# Designing a nanobody against a methyltransferase DNA binding domain protein

The target is the methylated-DNA-[protein]-cysteine S-methyltransferase DNA binding domain-containing protein from Terriglobia.

Target sequence, possibly a single domain: MSWLPVFRLVKRIPRGRVITYGDVARALRLPGGARSAGRAMAACPSGKGIPWYRVVGAGGRLLIREPYASLQRQLLRADGVTFLGARIDLKQHAWKITSARRKR

Starting nanobody, numbered sequentially like the target: QVQLQESGGGLVQAGGSLRLSCAASGSIFSIHYMGWYRQAPGKEREFVAAIFGSVYTVYADSVKGRFTISRDNAKNTVYLQMNSLKPEDTAVYYCAVGIGPGRLPDYWGQGTQVTVSS

In silico complex, binder last:
Amino acid sequence: MSWLPVFRLVKRIPRGRVITYGDVARALRLPGGARSAGRAMAACPSGKGIPWYRVVGAGGRLLIREPYASLQRQLLRADGVTFLGARIDLKQHAWKITSARRKR
Amino acid sequence: QVQLQESGGGLVQAGGSLRLSCAASGSIFSIHYMGWYRQAPGKEREFVAAIFGSVYTVYADSVKGRFTISRDNAKNTVYLQMNSLKPEDTAVYYCAVGIGPGRLPDYWGQGTQVTVSS
């Protein structure tokens, strides 16, 4: 099983935008849903410019453990992502996958 | 396997400074990050700081601006410079190493006591 389609999708997420593990799973029709998206993100190669930190939990929660949770928060803040307490403001920052598609 | 040797703990007055060191040996080329956790009496172990490679540093909110993590790659040693220490920083400090993505550290040091008196 290849996670390449997941990494290609994640690479398209613009700076300042996020999607959920559930959104990834639905967009790619992953067997196993959001858990499969989570496994794919855990397998994400470092150093390849894949913005893994732009994939978040339902409701904008950061679900990964330290020290990666703090790194994710730091990178999202550097992207200009706004937090409402511990959660990301999804009203402002959610990425609509269809709006990001290129027609040409 | 990775072995971790911590040093630098001790007793210090509030407002003082300490520098912790942690030398790693063994299978060091698989290390993704090195960091520090701490555990105060009656509390759960909590994250303090980590360094990914030699580039990204991250800190718990409670220590930002006061603690600095750094790494000497030639010696495979991580340091925690702790300034402006407060009594609430009193804890056993554990060096920690992760060798894979995404989870709890895979290797831990034995811990070194830091005690901050008023």

All structures here, and all gains, losses and ties in binding, are computed rather than measured.

## Candidate 1: Y33S + Y59T

Would the Y33S + Y59T variant outcompete the parent sequence, meaning the best design so far?

Prediction: No, it would plausibly lose. In the parent, Y33 in CDR1 rests against target P67 and Y68, while Y59 in CDR2 only grazes target S70. The variant has no reliable pose, so its contacts are unknown. Losing the ring at 33 is a reasonable suspect, but the two mutations cannot be separated.

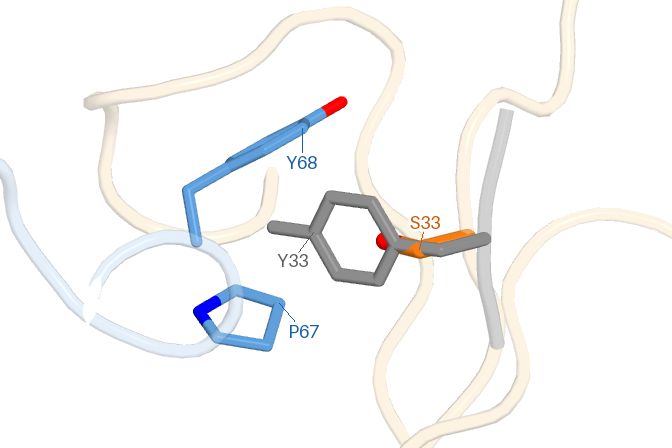
Y33S laid onto the parent's pose by target P67 and Y68, with the old side chain gray, the new one orange and target residues blue. These views use one predicted model apiece and draw its polar contacts as dashes; the discussion ignores those that don't recur across predictions.

## Candidate 2: Y33R + G100N

True or false: Y33R + G100N binds less tightly than the parent sequence.

Prediction: True, by a wide margin. Flexible, charged arginine replaces the ring lying on target P67 and Y68, and asparagine replaces a CDR3 glycine that brushes Y68. Either could upset the fit, and again no dependable pose emerges.

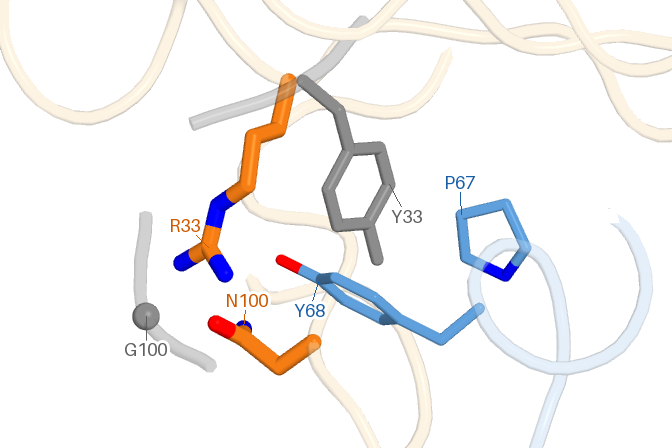
Y33R + G100N laid onto the parent's pose near target P67 and Y68.

## Candidate 3: Y59R

Is the nanobody a worse binder after Y59R?

Prediction: No, it binds about the same. Tyrosine and arginine both just skim target S70, which suggests that this CDR2 position is too peripheral for the new charge to matter.

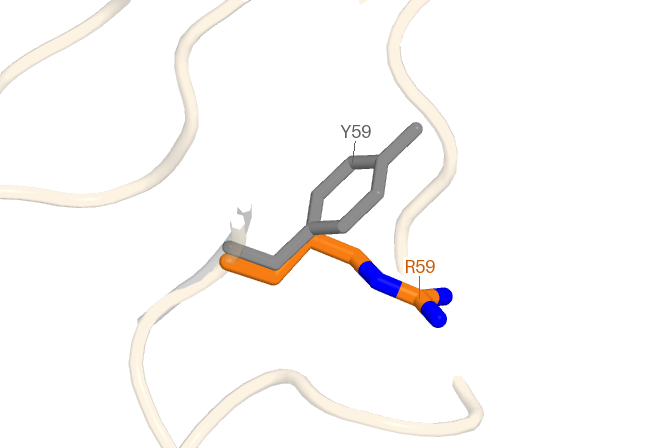
Y59R, with no target residue close enough to draw.

## Candidate 4: A50S

Check this one: is the A50S version a better binder than the parent sequence?

Prediction: No, they are on par. Serine is nearly as small as alanine and keeps this CDR2 position against target P67. Binder H32 and the G100 backbone gain hydrogen bonds to target Y68, and H32 also packs against it, yet these bring no overall advantage.

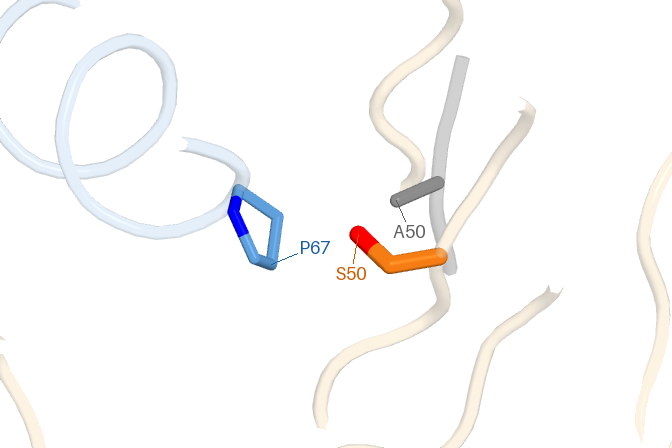
A50S beside target P67.

## Candidate 5: Y33H

Suppose Y33H is introduced. What happens to binding?

Prediction: It probably weakens, and the pose becomes uncertain. This mutation isolates position 33. Histidine's smaller, more polar ring apparently cannot stand in for tyrosine against target P67 and Y68 in this version of CDR1.

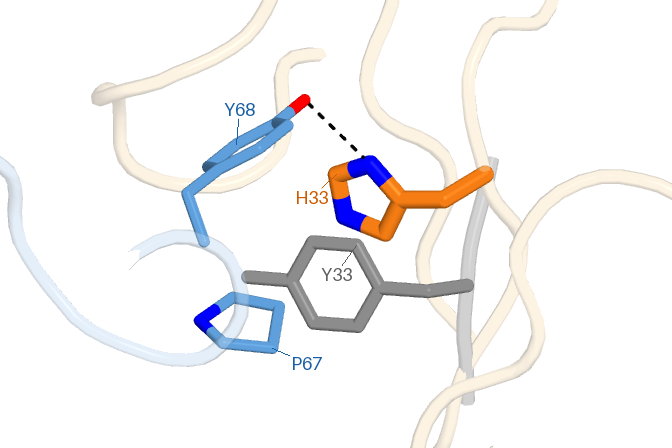
Y33H beside target P67 and Y68.

## Candidate 6: I99K

Does I99K disrupt association with the target?

Prediction: No, it promotes association. Neither side chain at this CDR3 position makes lasting contact with the target. The neighboring G100 gains a backbone hydrogen bond to target Y68, but that bond brings no benefit in candidate 4, so the contacts leave the gain largely unexplained. I99K joins the parent sequence.

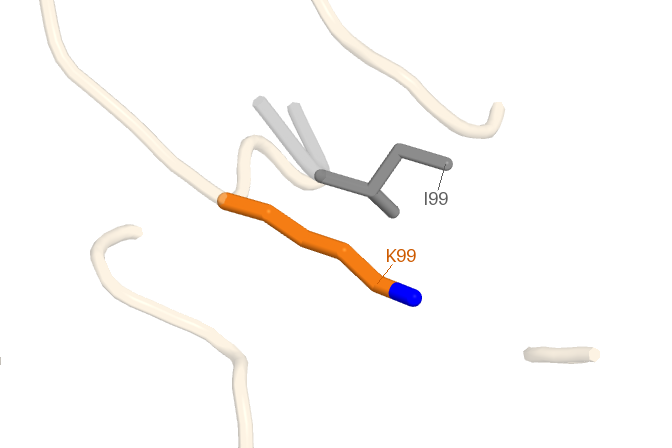
I99K, with no target residue within drawing range.

## Candidate 7: H32F + Y33G

Would H32F + Y33G outcompete the parent sequence?

Prediction: Yes, plausibly it would. In CDR1, H32 lies against target S46, whereas F32 meets target W52, Y68 and L71, an aromatic and hydrophobic surface well suited to a phenyl ring. G33 gives up the tyrosine's contacts with target P67 and Y68.

Elsewhere, binder V58 gains packing on target P67, and the backbones of binder T57 and R103 hydrogen-bond to target Q74 and Y68, respectively. Binder Y37 and F47 let go of target E66, and binder A50 leaves P67.

Since the earlier variants lacking Y33 all lose, F32 may be taking over the aromatic role, with glycine making room. Neither mutation is tested alone, and both carry forward.

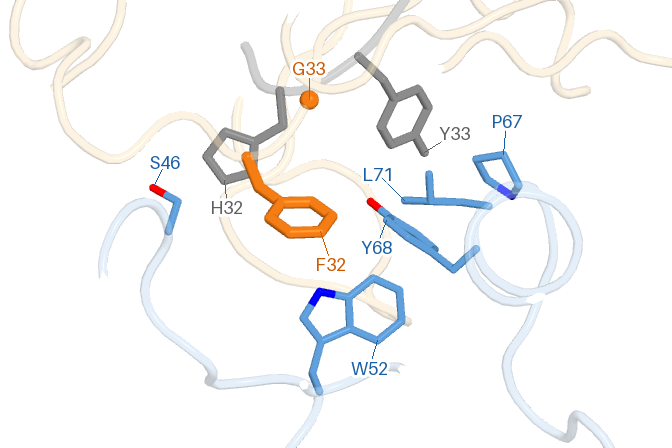
H32F + Y33G among target S46, W52, P67, Y68 and L71.

## Candidate 8: P101I + R103I

True or false: P101I + R103I binds less tightly than the parent sequence.

Prediction: True, much less tightly. In CDR3, P101 sits against target A42, C44 and W52, and I101 keeps only C44 and W52. R103 packs against target A42 and makes a backbone hydrogen bond to Y68, while I103 hardly reaches either. New packing by binder F32 and A50 does not compensate. Losing proline's rigidity, arginine's reach or both may be responsible.

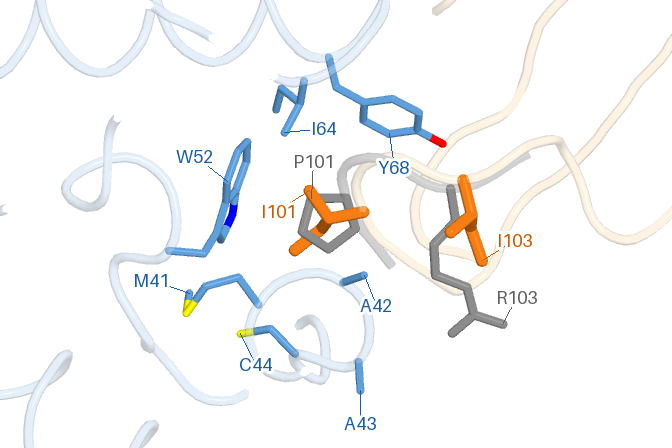
P101I + R103I near target A42, C44, W52 and Y68.

## Candidate 9: I31T + G100V

Is the nanobody a worse binder after I31T + G100V?

Prediction: Yes, far worse. Position 31 in CDR1 stays at the fringe near target S46, and position 100 still only brushes target A42, C44 and Y68. Binder K99 gains a backbone hydrogen bond to S46, but binder F32 loses its packing on Y68 and L71. Branched valine may deny CDR3 a shape that glycine allows, though I31T could contribute.

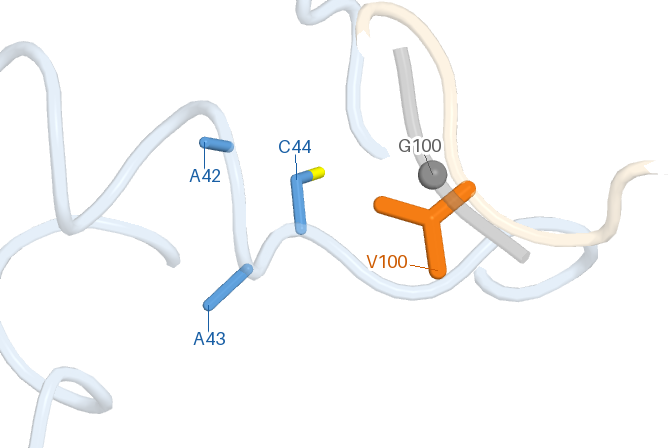
G100V near target A42, A43 and C44.

## Candidate 10: S30N + G102I

Take a moment to check: is the S30N + G102I version a better binder than the parent sequence?

Prediction: Yes, it is the better binder. G102 in CDR3 scarcely touches target I64, R65 and Y68, whereas I102 nestles against target M41, A42, W52 and I64. In CDR1, N30 loses the backbone hydrogen bond that S30 makes to target S46. Binder F32 gains packing on S46 and binder A50 on target P67, while binder R103 gains a hydrogen bond to the target A42 backbone.

Covering a hydrophobic patch with isoleucine is the likeliest explanation, although no variant isolates it. Both mutations enter the parent sequence.

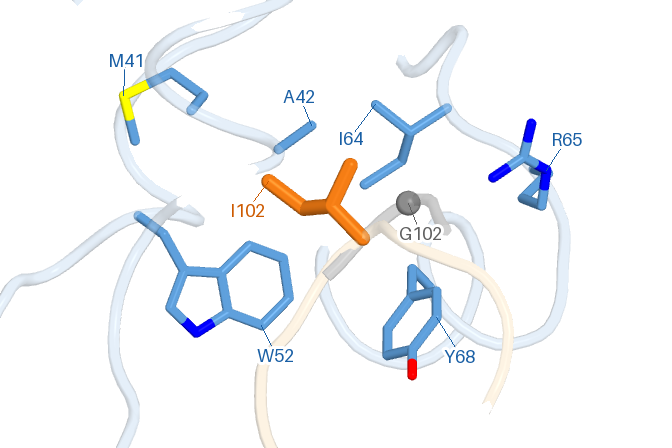
G102I among target M41, A42, W52 and I64.

## Candidate 11: F52L + P101I

Suppose F52L + P101I is introduced. How does binding respond?

Prediction: It probably weakens sharply. L52 in CDR2 keeps the phenylalanine's partners, target P67, Y68 and L71. Position 101 shifts from target C44 and W52 to S46, W52 and Y68. Binder F47 gains target E66, but binder F32 loses target W52, binder Y56 loses Q74, and binder I102 loses A42. P101I also appears in candidate 8, which casts suspicion on it without clearing F52L.

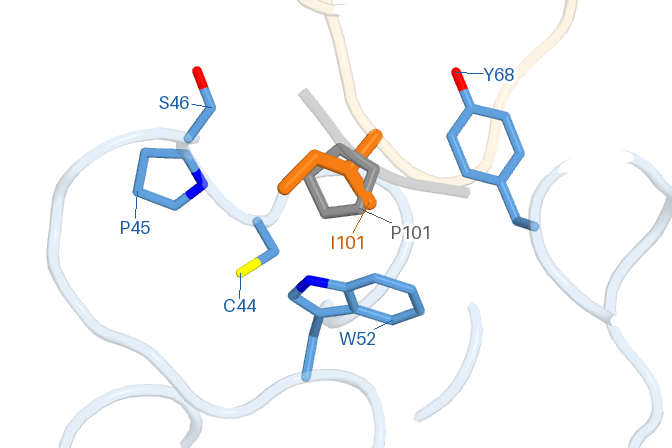
P101I near target C44, S46, W52 and Y68.

## Candidate 12: G53T

Does G53T disrupt association with the target?

Prediction: No, association is essentially unaffected. Neither residue at this CDR2 position settles against the target, so there seems to be room for threonine. The backbone hydrogen bond from binder R103 to target Y68 disappears without evident cost.

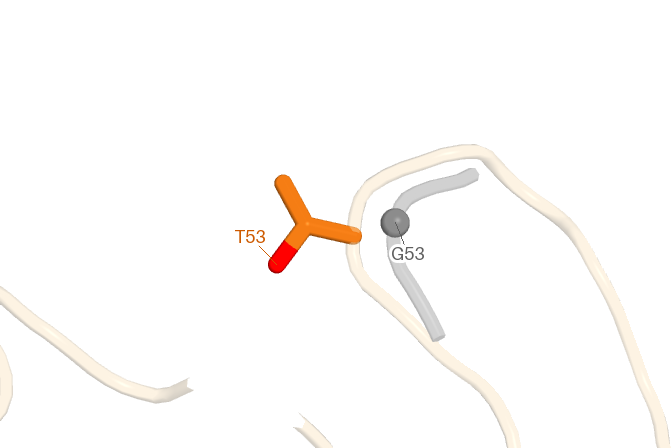
G53T, with no target residue near enough to show.

## Candidate 13: P101M

Would P101M outcompete the parent sequence?

Prediction: No, it would plausibly lose by a long way. Methionine keeps proline's contacts with target C44 and W52 and adds P45 and S46. However, binder F32 loses target W52, binder Y56 loses Q74, and binder G100 loses its backbone hydrogen bond to Y68.

This single mutation shows that position 101 matters in the model. Proline's compact, rigid ring probably holds CDR3 in a shape that lets other residues fit.

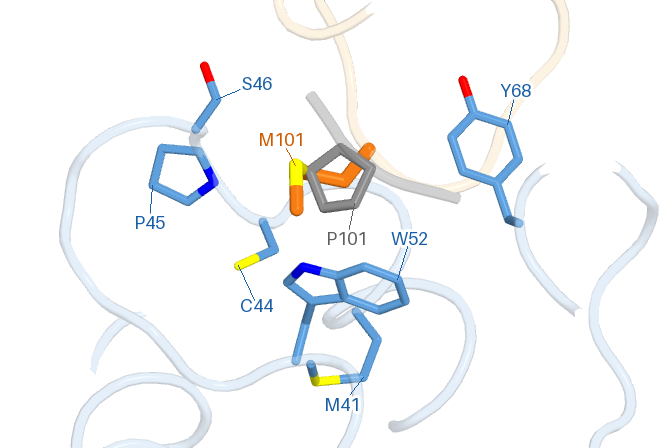
P101M against target C44, P45, S46 and W52.

## Candidate 14: V55R

True or false: V55R binds less tightly than the parent sequence.

Prediction: False; binding is roughly equal. This CDR2 position has no persistent target contact with either side chain, which is probably why a long, charged residue is tolerated.

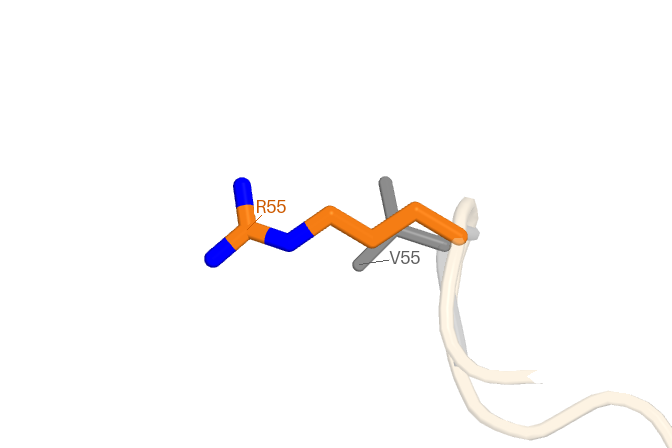
V55R, with no target residue close enough to appear.

## Candidate 15: T57I + V58Y

Is the nanobody a worse binder after T57I + V58Y?

Prediction: Yes, much worse. In CDR2, I57 loses the backbone hydrogen bond that T57 makes to target Q74. V58 fits against target P67, S70 and L71; Y58 makes its own hydrogen bond to Q74 but gives up P67. In CDR3, G100 loses its hydrogen bond to target Y68, and R103 its bond to the C44 backbone. Tyrosine may be too bulky against this helix, but the mutations are not tested separately.

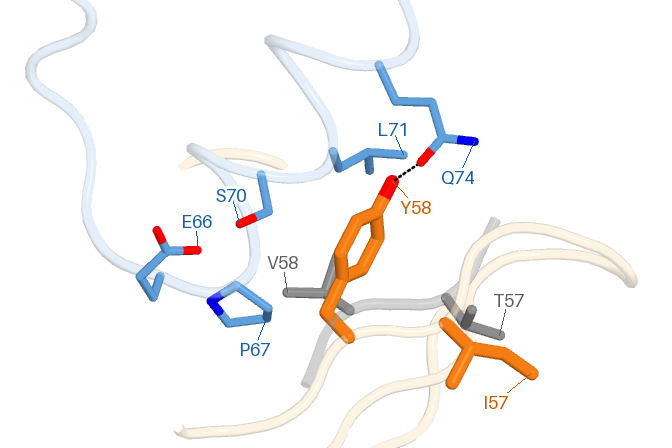
T57I + V58Y alongside target P67, S70, L71 and Q74.

## Candidate 16: L104Y

Here is one to check: is the L104Y version a better binder than the parent sequence?

Prediction: No, it is a poorer binder. L104 in CDR3 leans on target R65, whose long side chain offers some nonpolar surface, while Y104 finds no stable contact. Binder G100 loses its hydrogen bond to target Y68, and binder R103 its bonds to the A42 and C44 backbone. The larger ring seems to unsettle the loop.

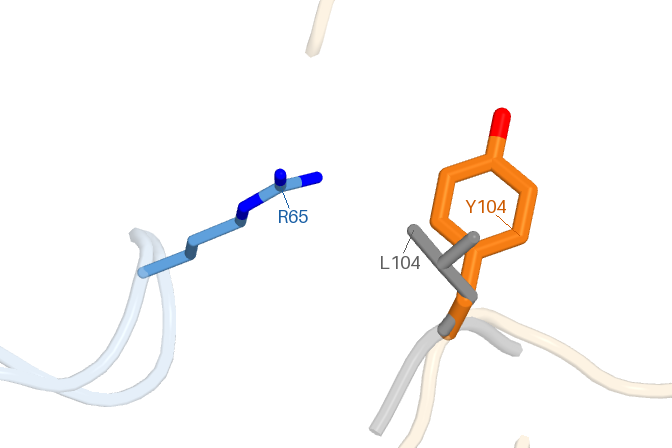
L104Y next to target R65.

## Candidate 17: I31T + P101K

Suppose I31T + P101K is introduced. What becomes of binding?

Prediction: It probably drops steeply. T31 loses the isoleucine's faint contact with target S46. K101 abandons target C44 and W52 and only grazes A42 and Y68. Binder R103 gains packing on A42, but binder I102 comes away from M41 and A42, and binder G100 loses its hydrogen bond to Y68. This fits a need for proline at 101, although I31T, also present in candidate 9, may share the cost.

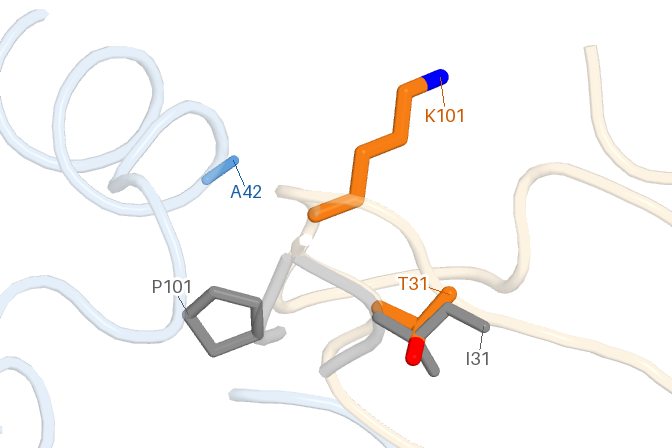
I31T + P101K near target A42, with the parent laid onto the new pose.

## Candidate 18: F52Y + R103K

Does F52Y + R103K disrupt association with the target?

Prediction: Yes, severely. Binder Y52 keeps target Y68 and L71 but loses P67, as does binder A50. K103 retains the backbone hydrogen bond to Y68 but lacks arginine's bonds to the target A42 and C44 backbone. Binder G100 also loses its bond to Y68.

Lysine preserves the charge, but not the broad guanidinium group that can bridge backbone carbonyls. That loss, the added hydroxyl at 52 or both could explain the result.

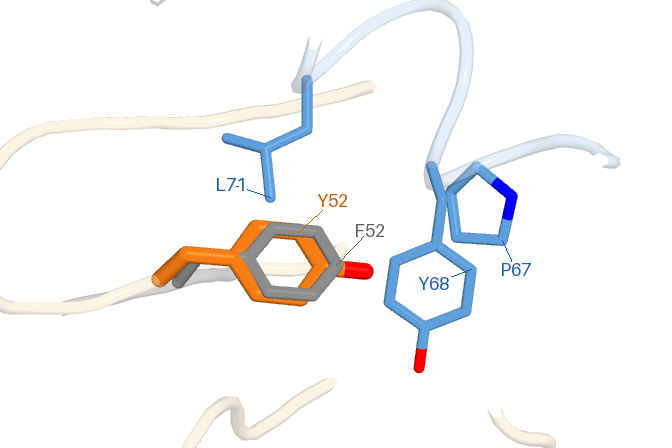
F52Y beside target P67, Y68 and L71.

## Candidate 19: F29S

Would F29S outcompete the parent sequence?

Prediction: Plausibly not; they look evenly matched. Neither residue at this CDR1 position holds a contact with the target, so the ring appears dispensable for binding.

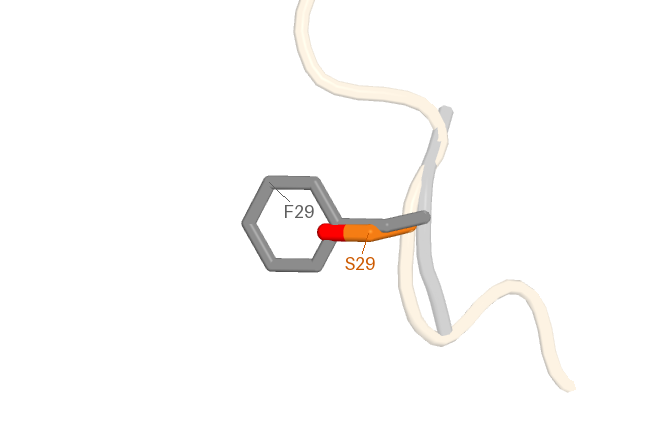
F29S, with no target residue near enough to draw.

## The resulting design

Candidate 10 is the best overall, carrying S30N + H32F + Y33G + I99K + G102I. It is predicted to bind far better than the starting nanobody, with a confidently modelled interface.

Final sequence: QVQLQESGGGLVQAGGSLRLSCAASGSIFNIFGMGWYRQAPGKEREFVAAIFGSVYTVYADSVKGRFTISRDNAKNTVYLQMNSLKPEDTAVYYCAVGKGPIRLPDYWGQGTQVTVSS

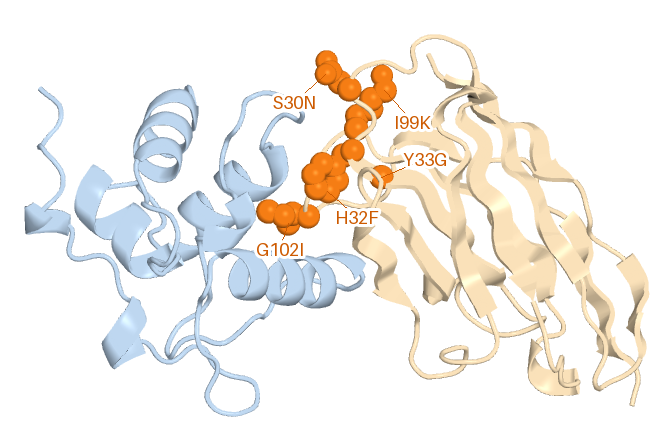
The final complex, with the target pale blue, the binder pale orange and side chains that differ from the start as orange spheres.

## What this target wants from a binder

The predictions favor hydrophobic coverage of two adjoining target surfaces. On the helical stretch from P67 to L75, binder F52, Y56 and V58 supply aromatic and compact nonpolar side chains. Binder F47 and a small residue at 50 cover target P67, and the T57 backbone bonds to target Q74. Phenylalanine at 32, paired with glycine at 33, links this surface to target W52 and S46.

Around target M41, A42, C44, W52 and I64, the favored CDR3 has glycine at 100, proline at 101, hydrophobic isoleucine at 102 and arginine at 103 to bond with the target backbone. Leucine at 104 covers target R65. Lysine at 99 is favored despite making no steady contact.

The clearest changes to avoid are replacing P101, putting tyrosine at 104, and swapping Y33 while H32 remains. Changes at binder 31, 52, 57, 58, 100 and 103 also accompany large predicted losses, though only in pairs. Positions 29, 53, 55 and 59 tolerate the substitutions tried. Extra contacts alone do not ensure a predicted gain: the favored side chains fit while leaving the rest of the interface well seated.